Mutating a minibinder against a Planctomycetota nucleotidyltransferase domain

The starting design was a 90-residue helical minibinder set against a nucleotidyltransferase domain-containing protein from a Planctomycetota bacterium. All structures and binding outcomes here were computed, not measured.

Target sequence: MPADGYLTEERICADGPMSSRREPDLVALEIAKRFAARLRSVVPDCEVRLFGSCARGEAQPDSDIDVFVEVRRPSLPAETRQKIEDVEWEVGFEAGRVLQAFVYLSDEIWKTPRRSSPFVQAVQREGMVI

Starting binder: MDFEELYEEMEREFGDKIEFLEFLLDLLREMLYEVDEDDEEMREEIQQMKRYARLLIKRFKRGRRGYVPKKVKYLFKHVYKFMKKFEEAQ

The two are predicted to dock like this:
């Protein structure tokens, strides 16, 4: 499995023109990008992916905006976790949308059975790095 | 009373998050009667809080459970801070 959710150069190119995949919700994408930008000021060592119905182009106007956050650190202090939750709330509330961040350390994904779970596999398949 | 103590009391009084959110909607509706009709910023902030409360009620009714309780606490904290600012401005 690719570490950190990276796609190979060839997979990125091949996945870009997948005509059977619906386009992502552009409003949700912009909101998710705002979240990612603010998050990086708190946790620079992270990768953010938009996934779920908004990434699949299946979202309703009030659908949740689901983001997967991989933090490339051995641990995450409680105060930093609180700051992430604060950013999650602030961006979602400002946008009038429910923003849901699923936050994991890299080891929690890649050094555990979670790496093969349906959830992580769906994020790898459908997720859009932002 | 600080926010954490108040939230714990409200959580005990309202065992149902939908009931609590509906209480918040009633409170916000009452506040609209108290805010100056010309204060568009305060009125819009109240409407924003009401819209968000309705989003959360919809999630609870659809069985979306894991993240909604934390967002209820965040919303209530926003309402609490708004009420404090409103009281201080009087």
């Amino acid at each position: 499995m690719p570490a950190d959710g990276y796609l190979t150069e060839e997979r990125i190119c091949a996945d870009g023109p997948m005509s059977s995949r619906r386009e992502p919700d552009l409003v949700a994408l912009e909101i998710a990008k705002r979240f990612a930008a603010r998050l990086r000021s708190v946790v620079p060592d992270c990768e953010v992916r938009l996934f779920g119905s908004c990434a699949r182009g299946e979202a309703q106007p009030d659908s949740d905006i689901d983001v997967f956050v991989e933090v490339r650190r051995p641990s995450l202090p409680a105060e930093t976790r609180q700051k992430i939750e604060d950013v999650e709330w602030e961006v979602g509330f400002e946008a009038g949308r429910v923003l849901q961040a699923f936050v994991y350390l890299s080891d929690e994904i890649w050094k555990t059975p979670r790496r093969s779970s349906p959830f992580v596999q769906a994020v790898q398949r459908e997720g859009m790095v932002i | 009373m600080d926010f954490e103590e108040l939230y714990e009391e409200m959580e005990r009084e309202f065992g149902d998050k939908i009931e609590f959110l509906e209480f918040l909607l009633d409170l916000l509706r009452e506040m609209l009667y108290e805010v100056d009709e010309d204060d568009e910023e305060m009125r819009e902030e109240i409407q924003q809080m009401k819209r968000y409360a309705r989003l959360l009620i919809k999630r609870f009714k659809r069985g979306r459970r894991g993240y909604v309780p934390k967002k209820v606490k965040y919303l209530f904290k926003h309402v609490y801070k708004f009420m404090k600012k409103f009281e201080e401005a009087q």

The binder's third and fourth helices lay across a target helix and the neighboring loops and strand. Binder Gln48, Met49, Tyr52, Leu75 and His78 covered the target's exposed aromatics, Trp89 and Phe93. Binder Lys58 and Arg59 faced an acidic target loop carrying Asp62 and Asp64, while binder Lys70, Lys71 and Tyr74 met Glu85, Asp86 and Glu88 on the target helix.

Variant 1 was L55K/Y67K/L75Y. Binder Leu55 had rested against target Asp62, Leu75 against Trp89, and Tyr67 against Val98 and Gln100, with a hydrogen bond to Asp64. Binding was expected to decrease sharply relative to the start. No reliable pose emerged. Lysine may have replaced the packing surfaces poorly, or tyrosine crowded the tryptophan.

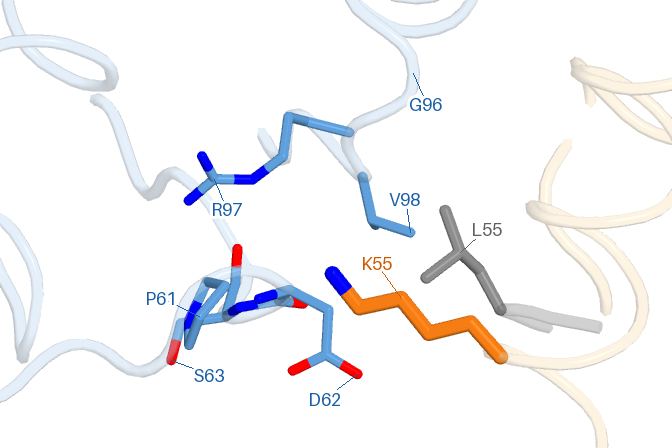
L55K laid onto the earlier pose near target Asp62, Arg97 and Val98, with the old side chain gray, the new one orange and target residues blue. Here and below, any dashes link polar atoms that lie close in one sampled model; the discussion ignores those that don't recur across predictions.

Variant 2 was D26P/K58R/G66M. Binder Lys58, in helix 3, had formed a salt bridge with target Asp62; Asp26 in helix 2 and Gly66 in a loop had no stable target contacts. Predicted binding strength grew greatly, and all three mutations were carried forward. Arg58 kept the bridge, while binder Tyr52 gained packing on target Gly96 and a hydrogen bond to the Arg97 backbone. Binder Lys71 left target Val98. Arginine's broad charged group may suit the aspartate, but Pro26 and Met66 could have helped indirectly through the fold.

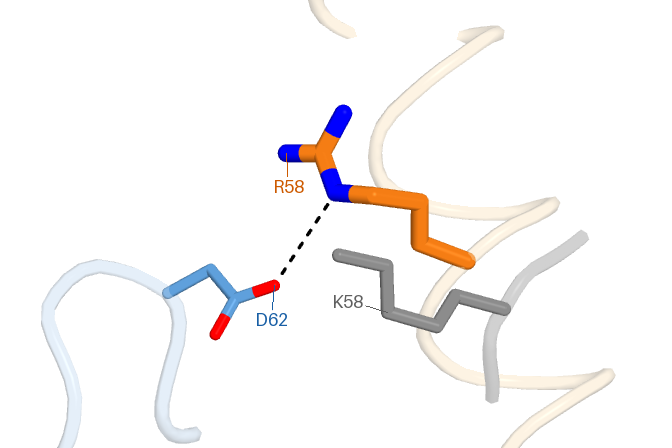
K58R beside target Asp62.

Variant 3 was L56N/R59N/L75A. Binder Leu56 had grazed target Val98, Arg59 had bridged Asp62 and Asp64, and Leu75 had leaned on Trp89. The binder was now predicted to bind far less readily than the best design so far. Its placement became uncertain, plausibly because charge pairing and hydrophobic cover were removed together.

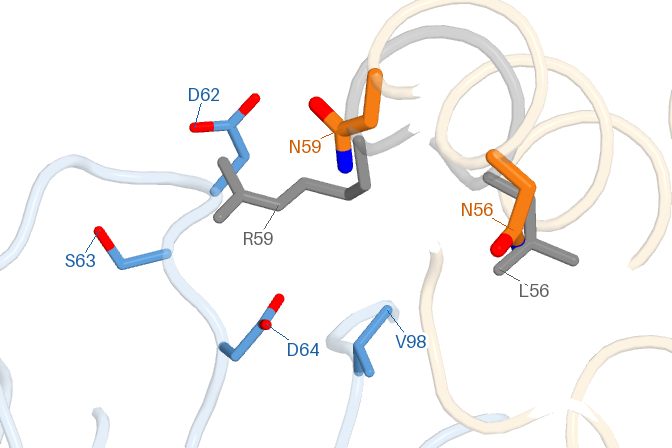
R59N/L56N laid onto the earlier pose near target Asp62, Asp64 and Val98.

Variant 4 was M42F/E44K/Y74G. Binder Met42 and Glu44 had made no lasting target contact, whereas Tyr74, in helix 4, had hydrogen-bonded to target Gln82 and Asp86 and packed against Glu85, Asp86 and Trp89. This form was modelled to grip much less tightly and had no dependable pose. Glycine was the natural suspect, since it removes both ring and hydroxyl and tends to weaken helices.

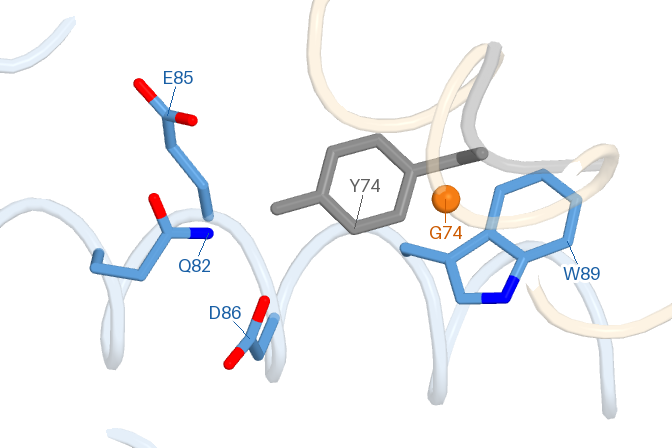
Y74G laid onto the earlier pose near target Gln82, Glu85, Asp86 and Trp89.

Variant 5 was Q48K/Y74K/L75I. Binder Gln48 had packed on target Phe93 and hydrogen-bonded to the backbone there and at Glu94; Tyr74 had spanned Gln82 to Trp89, and Leu75 had touched Trp89. Predicted recognition was much poorer than in the best design so far. Lys48 and Ile75 kept their aromatic partners, and Lys74 reached Trp89 and formed a salt bridge with Asp86. That bridge apparently could not offset the lost hydrogen bonds and ring packing.

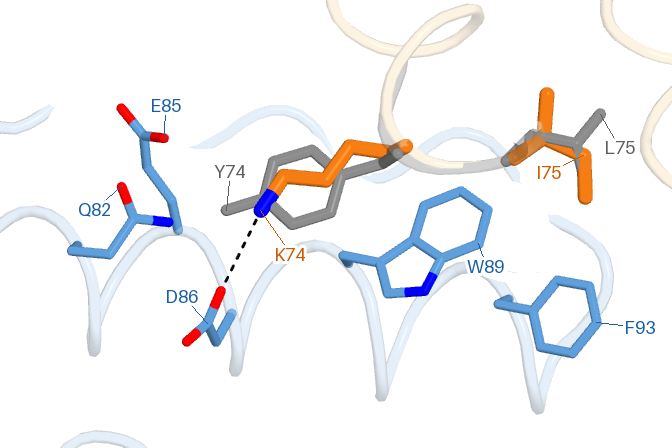
Y74K/L75I near target Gln82, Asp86, Trp89 and Phe93.

Variant 6 was Y67G/L75I/F76L. Binder Tyr67 had hydrogen-bonded to target Asp64 and covered Val98 and Gln100, Leu75 had met Trp89, and Phe76 had no regular target partner. The computed outcome for engagement was a large loss. Ile75 stayed on Trp89, but Gly67 only brushed Gln100. Binder Lys71 regained target Val98, while Tyr52 lost its bond to Arg97 and Arg59 its bridge to Asp62. Removing the ring may have loosened this edge of the interface.

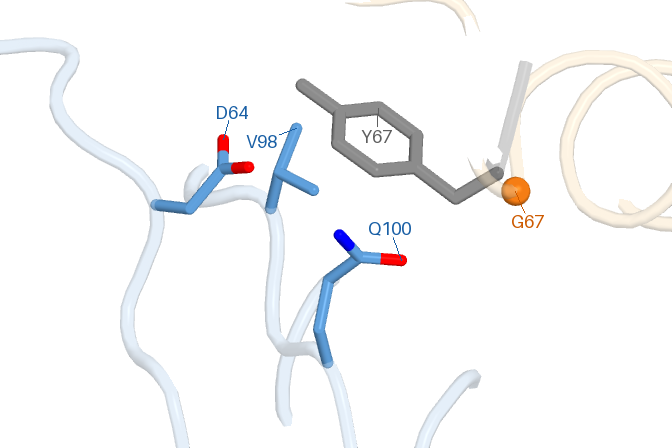
Y67G near target Asp64, Val98 and Gln100.

Variant 7 was Q48N/Y52F/L75F. Binder Gln48 had bonded to the target backbone at Phe93 and Glu94, and Leu75 had touched Trp89. Tyr52 had lain against both aromatics and Gly96, bonding to the Arg97 backbone. Binding was expected to fall well below the best design so far. Phe75 reached both aromatics, but Asn48 and Phe52 made no backbone bonds, and binder Arg59 lost its bridge to target Asp62. Extra aromatic contact seemingly did not compensate.

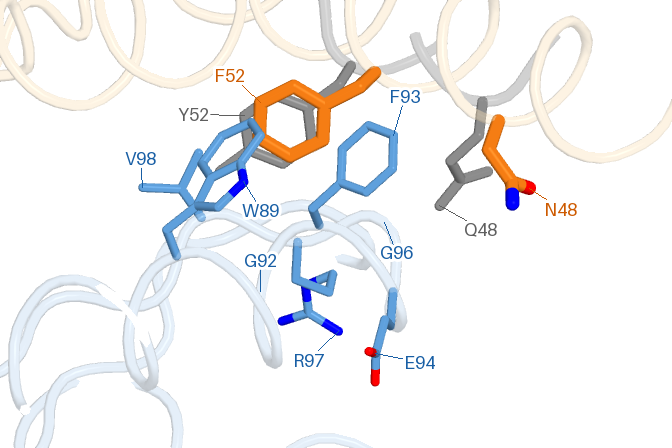
Y52F/Q48N near target Trp89, Phe93, Glu94 and Arg97.

Variant 8 was L56I/R65S/L75M. Binder Leu56 and the loop residue Arg65 had only skimmed target Val98 and Asp64, respectively, while Leu75 had sat on Trp89. Predicted binding strength shrank drastically, with no trustworthy pose. Those modest contacts do not explain so large a drop, though the leucines' exact shape may have mattered.

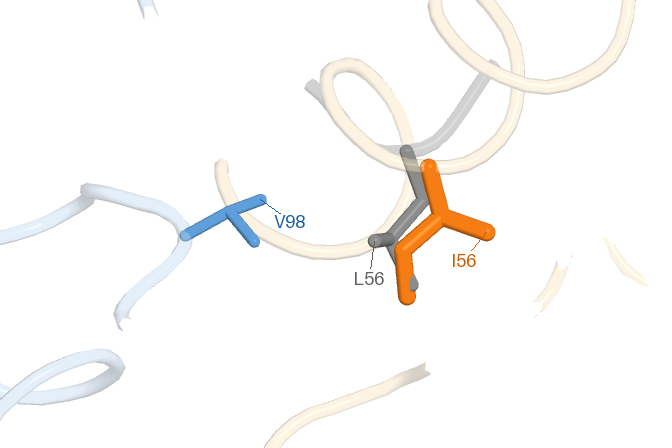
L56I laid onto the earlier pose near target Val98.

Variant 9 was L55A/R58F/L75I. Binder Leu55 had by now settled against target Arg97 and Val98, Arg58 had paired with Asp62, and Leu75 had contacted Trp89. The binder was predicted to bind much less readily and could not be placed with confidence. Alanine probably fell short of the target, and phenylalanine offered the aspartate no countercharge.

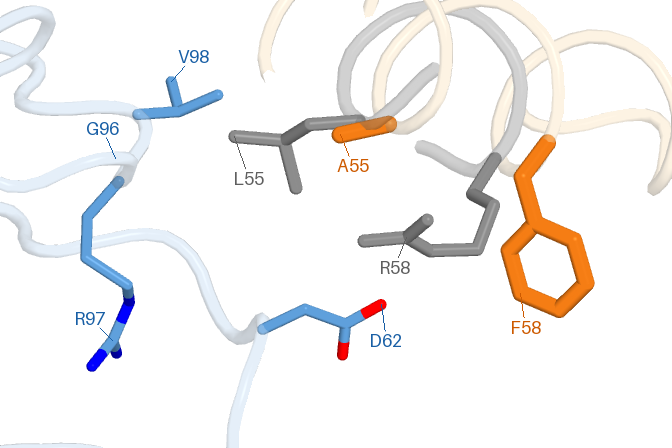
L55A/R58F laid onto the earlier pose near target Asp62, Arg97 and Val98.

Variant 10 was L27F/Q48R/K70R. Binder Leu27, in helix 2, had no steady partner on the target. Gln48 had packed on target Phe93 and bonded to the nearby backbone, and Lys70 had bridged Glu85. This form was predicted to grip more tightly, and all three mutations were kept. Arg48 retained only the Phe93 packing, while Arg70 lay along Glu85 and bridged Glu88. Binder Arg59 and Lys71 picked up target Val98, and Tyr52 let go of Gly96 and Arg97, so those backbone bonds from positions 48 and 52 looked dispensable. Arginine's reach may have helped, though Phe27 could have contributed from within the binder.

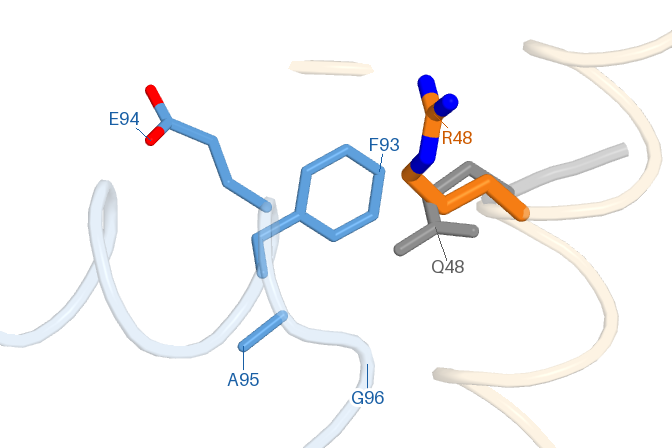
Q48R near target Phe93 and Glu94.

Variant 11 was M49Q/K50I/Y74G. Binder Met49 had packed on target Phe93, Lys50 had no consistent contact, and Tyr74 had engaged Gln82, Glu85, Asp86 and Trp89. Computed recognition was far poorer than in the best design so far. Gln49 hardly reached Phe93, and Gly74 scarcely met Trp89. Binder Tyr52 returned to target Gly96 and Arg97, but uncovering both aromatics probably cost more.

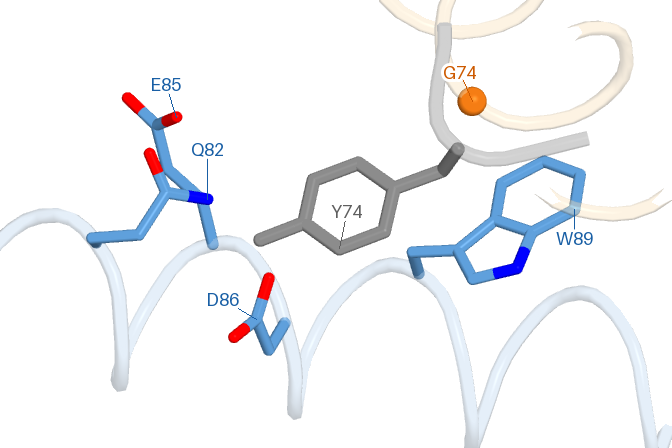
Y74G near target Gln82, Glu85, Asp86 and Trp89.

Variant 12 was K71L/Y74G/K81D. Binder Lys71 had bridged target Glu88, packed on Val98 and bonded to the Leu99 backbone. Tyr74 had held the target helix around Asp86, and Lys81 had no stable contact. The predicted result for engagement was a heavy loss. Leu71 kept only Val98, Gly74 just grazed Trp89, and binder Arg59 traded its bonds to target Asp62 for one to Gln100. Helix 4 had likely lost too much polar anchoring.

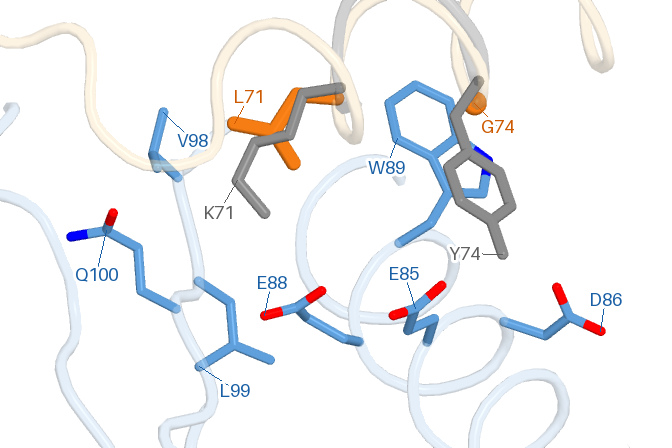
K71L/Y74G near target Asp86, Glu88, Trp89, Val98 and Leu99.

Variant 13 was E45F/M49Y/R58K. Binder Glu45 had brushed target Phe93, Met49 had packed against it, and Arg58 had bridged Asp62. Binding was expected to decrease steeply from the best design so far. Phe45 made no steady contact, yet Tyr49 and Lys58 kept their predecessors' partners, so the contacts explain little. The result fitted a preference for arginine at 58, as in variant 2, without isolating it.

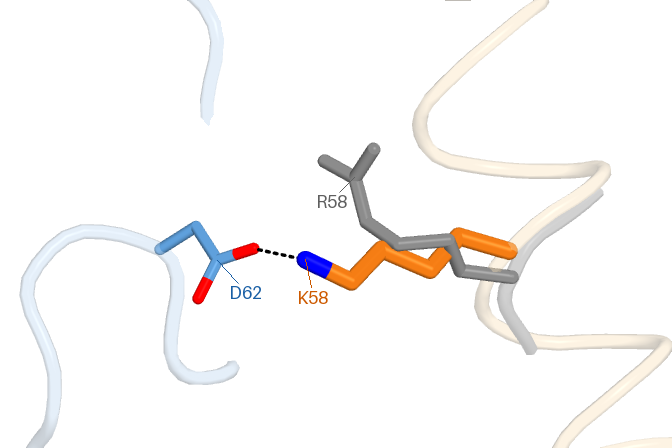
R58K beside target Asp62.

Variant 14 was M49F/R70Y/K71Y. Binder Met49 had touched target Phe93, while Arg70 and Lys71 had both bridged Glu88, also contacting Glu85 and the Val98–Leu99 segment, respectively. Predicted binding strength shrank substantially. Phe49 stayed on Phe93, and both tyrosines packed and hydrogen-bonded at Glu88, but the salt bridges vanished, as did binder Arg59's bridge to target Asp62. Neutral rings were probably poor substitutes for positive charge on this acidic surface.

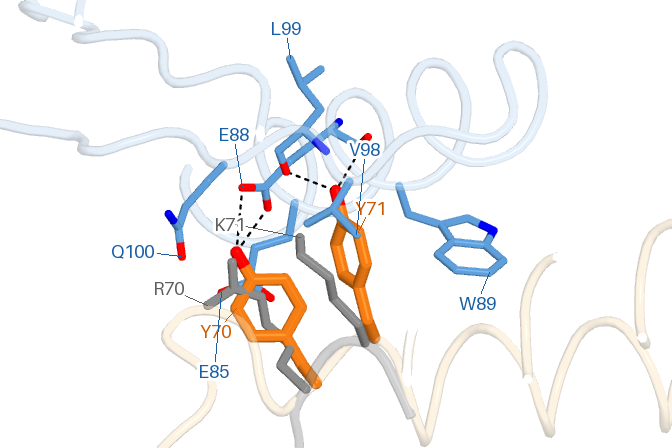
K71Y/R70Y near target Glu85, Glu88, Trp89 and Leu99.

Variant 15 was R48I/R59Y/K71Y. Binder Arg48 had rested on target Phe93, Arg59 had bridged Asp62 and Asp64, and Lys71 had bridged Glu88. The binder was modelled to bind far less readily, and its pose shifted. Ile48 kept Phe93, Tyr59 bonded to the acidic loop's backbone, and Tyr71 reached Trp89, Val98 and Leu99. Again, hydrogen bonds and packing seemed unable to replace charge pairs.

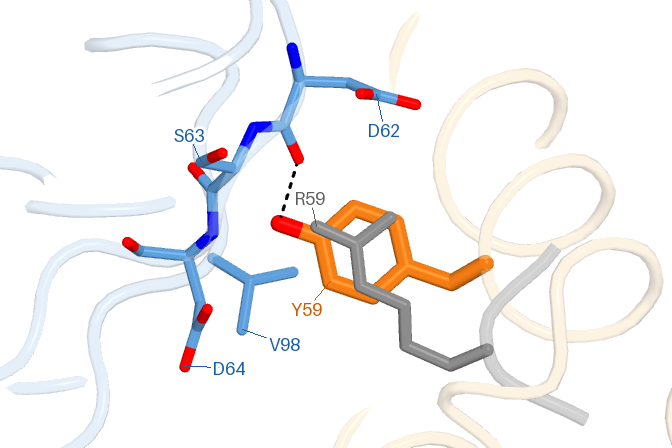
R59Y near target Asp62, Asp64 and Val98.

Variant 16 was L55Q/R62N/R65N. Binder Leu55 had packed against target Arg97 and Val98, while binder Arg62 and Arg65 had no persistent contacts. This form was predicted to grip less tightly. Gln55 kept Val98 and bonded to the target's Gly96 backbone, and neither asparagine engaged the target. Reduced hydrophobic packing, or less positive charge near the acidic loop, could account for the decline.

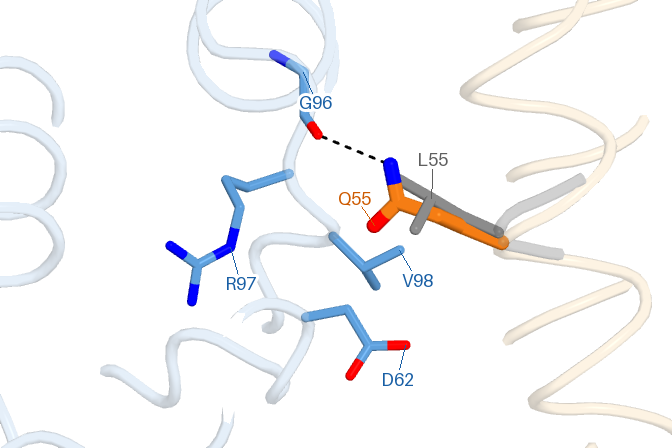
L55Q near target Gly96, Arg97 and Val98.

Variant 17 was Y67G/K71L/Y74G. Along helix 4, binder Tyr67 had touched target Gln100, Lys71 had linked Glu88 with Val98 and Leu99, and Tyr74 had covered Gln82 through Trp89. Predicted recognition was much poorer than in the best design so far. No convincing pose remained, presumably because most of that helix's binding face had been stripped away.

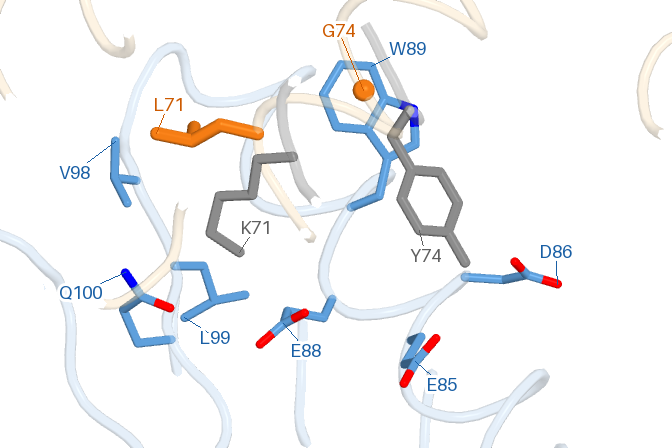
Y74G/K71L laid onto the earlier pose near target Asp86, Glu88, Trp89 and Leu99.

Variant 18 was R62H/K71E/L75E. Binder Arg62 had no regular target partner, Lys71 had paired with target Glu88, and Leu75 had covered Trp89. The computed effect on engagement was a severe loss, leaving the pose unresolved. Glu71 would be expected to repel Glu88, and Glu75 would put a charge against the tryptophan.

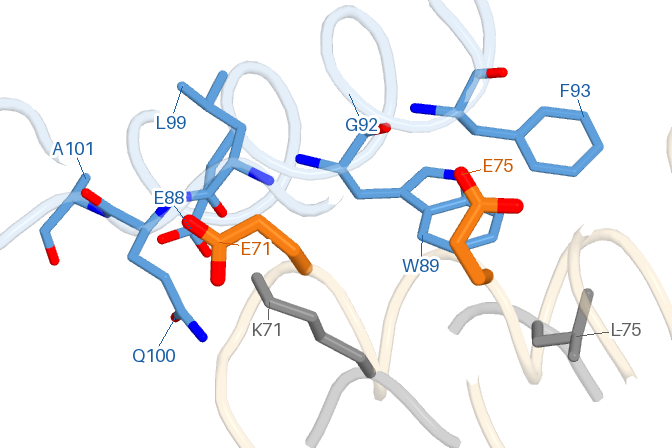
K71E/L75E laid onto the earlier pose near target Glu88, Trp89 and Leu99.

Variant 19 was Y52L/L55M/R65N. Binder Tyr52 had packed on target Trp89 and Phe93, Leu55 had met Arg97 and Val98, and Arg65 had no lasting contact. Binding was expected to drop far below the best design so far. Leu52 touched only Gly96, while Met55 added Asp62 and Asn65 made glancing contacts. Losing the ring that joined both target aromatics was the likeliest cause.

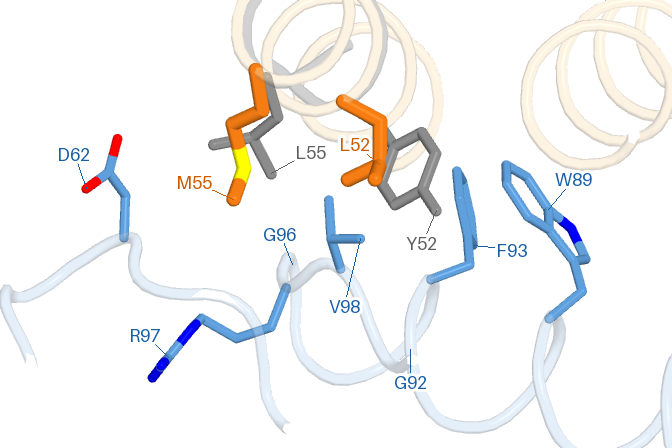
L55M/Y52L near target Trp89, Phe93, Gly96 and Val98.

The best design overall was variant 10, carrying D26P/L27F/Q48R/K58R/G66M/K70R. It had a confidently modelled interface and was predicted to bind far better than the start.

Final binder: MDFEELYEEMEREFGDKIEFLEFLLPFLREMLYEVDEDDEEMREEIQRMKRYARLLIRRFKRGRRMYVPRKVKYLFKHVYKFMKKFEEAQ

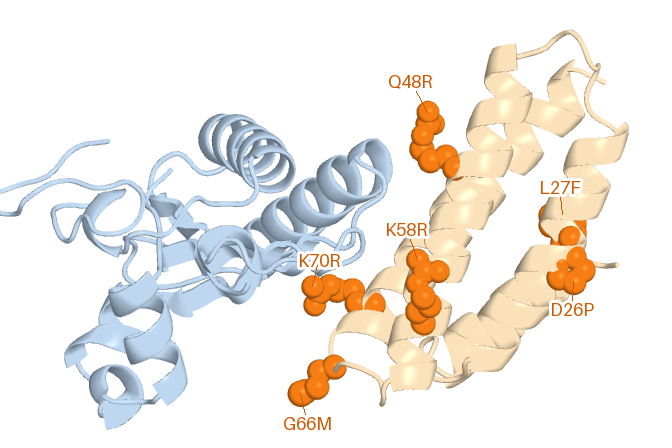
The final complex, with the target pale blue, the binder pale orange and side chains that differ from the start shown as orange spheres.

The predictions favored a binder that covered the target's aromatics and met its surrounding acids with positive charge, though the mutations came in groups and no single position was isolated. Over target Trp89 and Phe93, that meant binder Tyr52, Met49 and Leu75, flanked by Arg48 and His78. Binder Tyr74 supplied both a ring for packing and hydrogen bonds to target Gln82 and Asp86, while binder Leu55 and Tyr67 covered the target's Arg97–Gln100 stretch. Long basic side chains were favored at binder positions 58 and 59, facing target Asp62 and Asp64, and at 70 and 71, facing Glu88.

The predictions argued against cutting binder Tyr67 or Tyr74 down to glycine, trading salt bridges for neutral rings, and adding acids opposite the target helix. Every variant that replaced binder Leu75 or Met49 also fared much worse, even with similar side chains, so the predictions favored leaving both alone.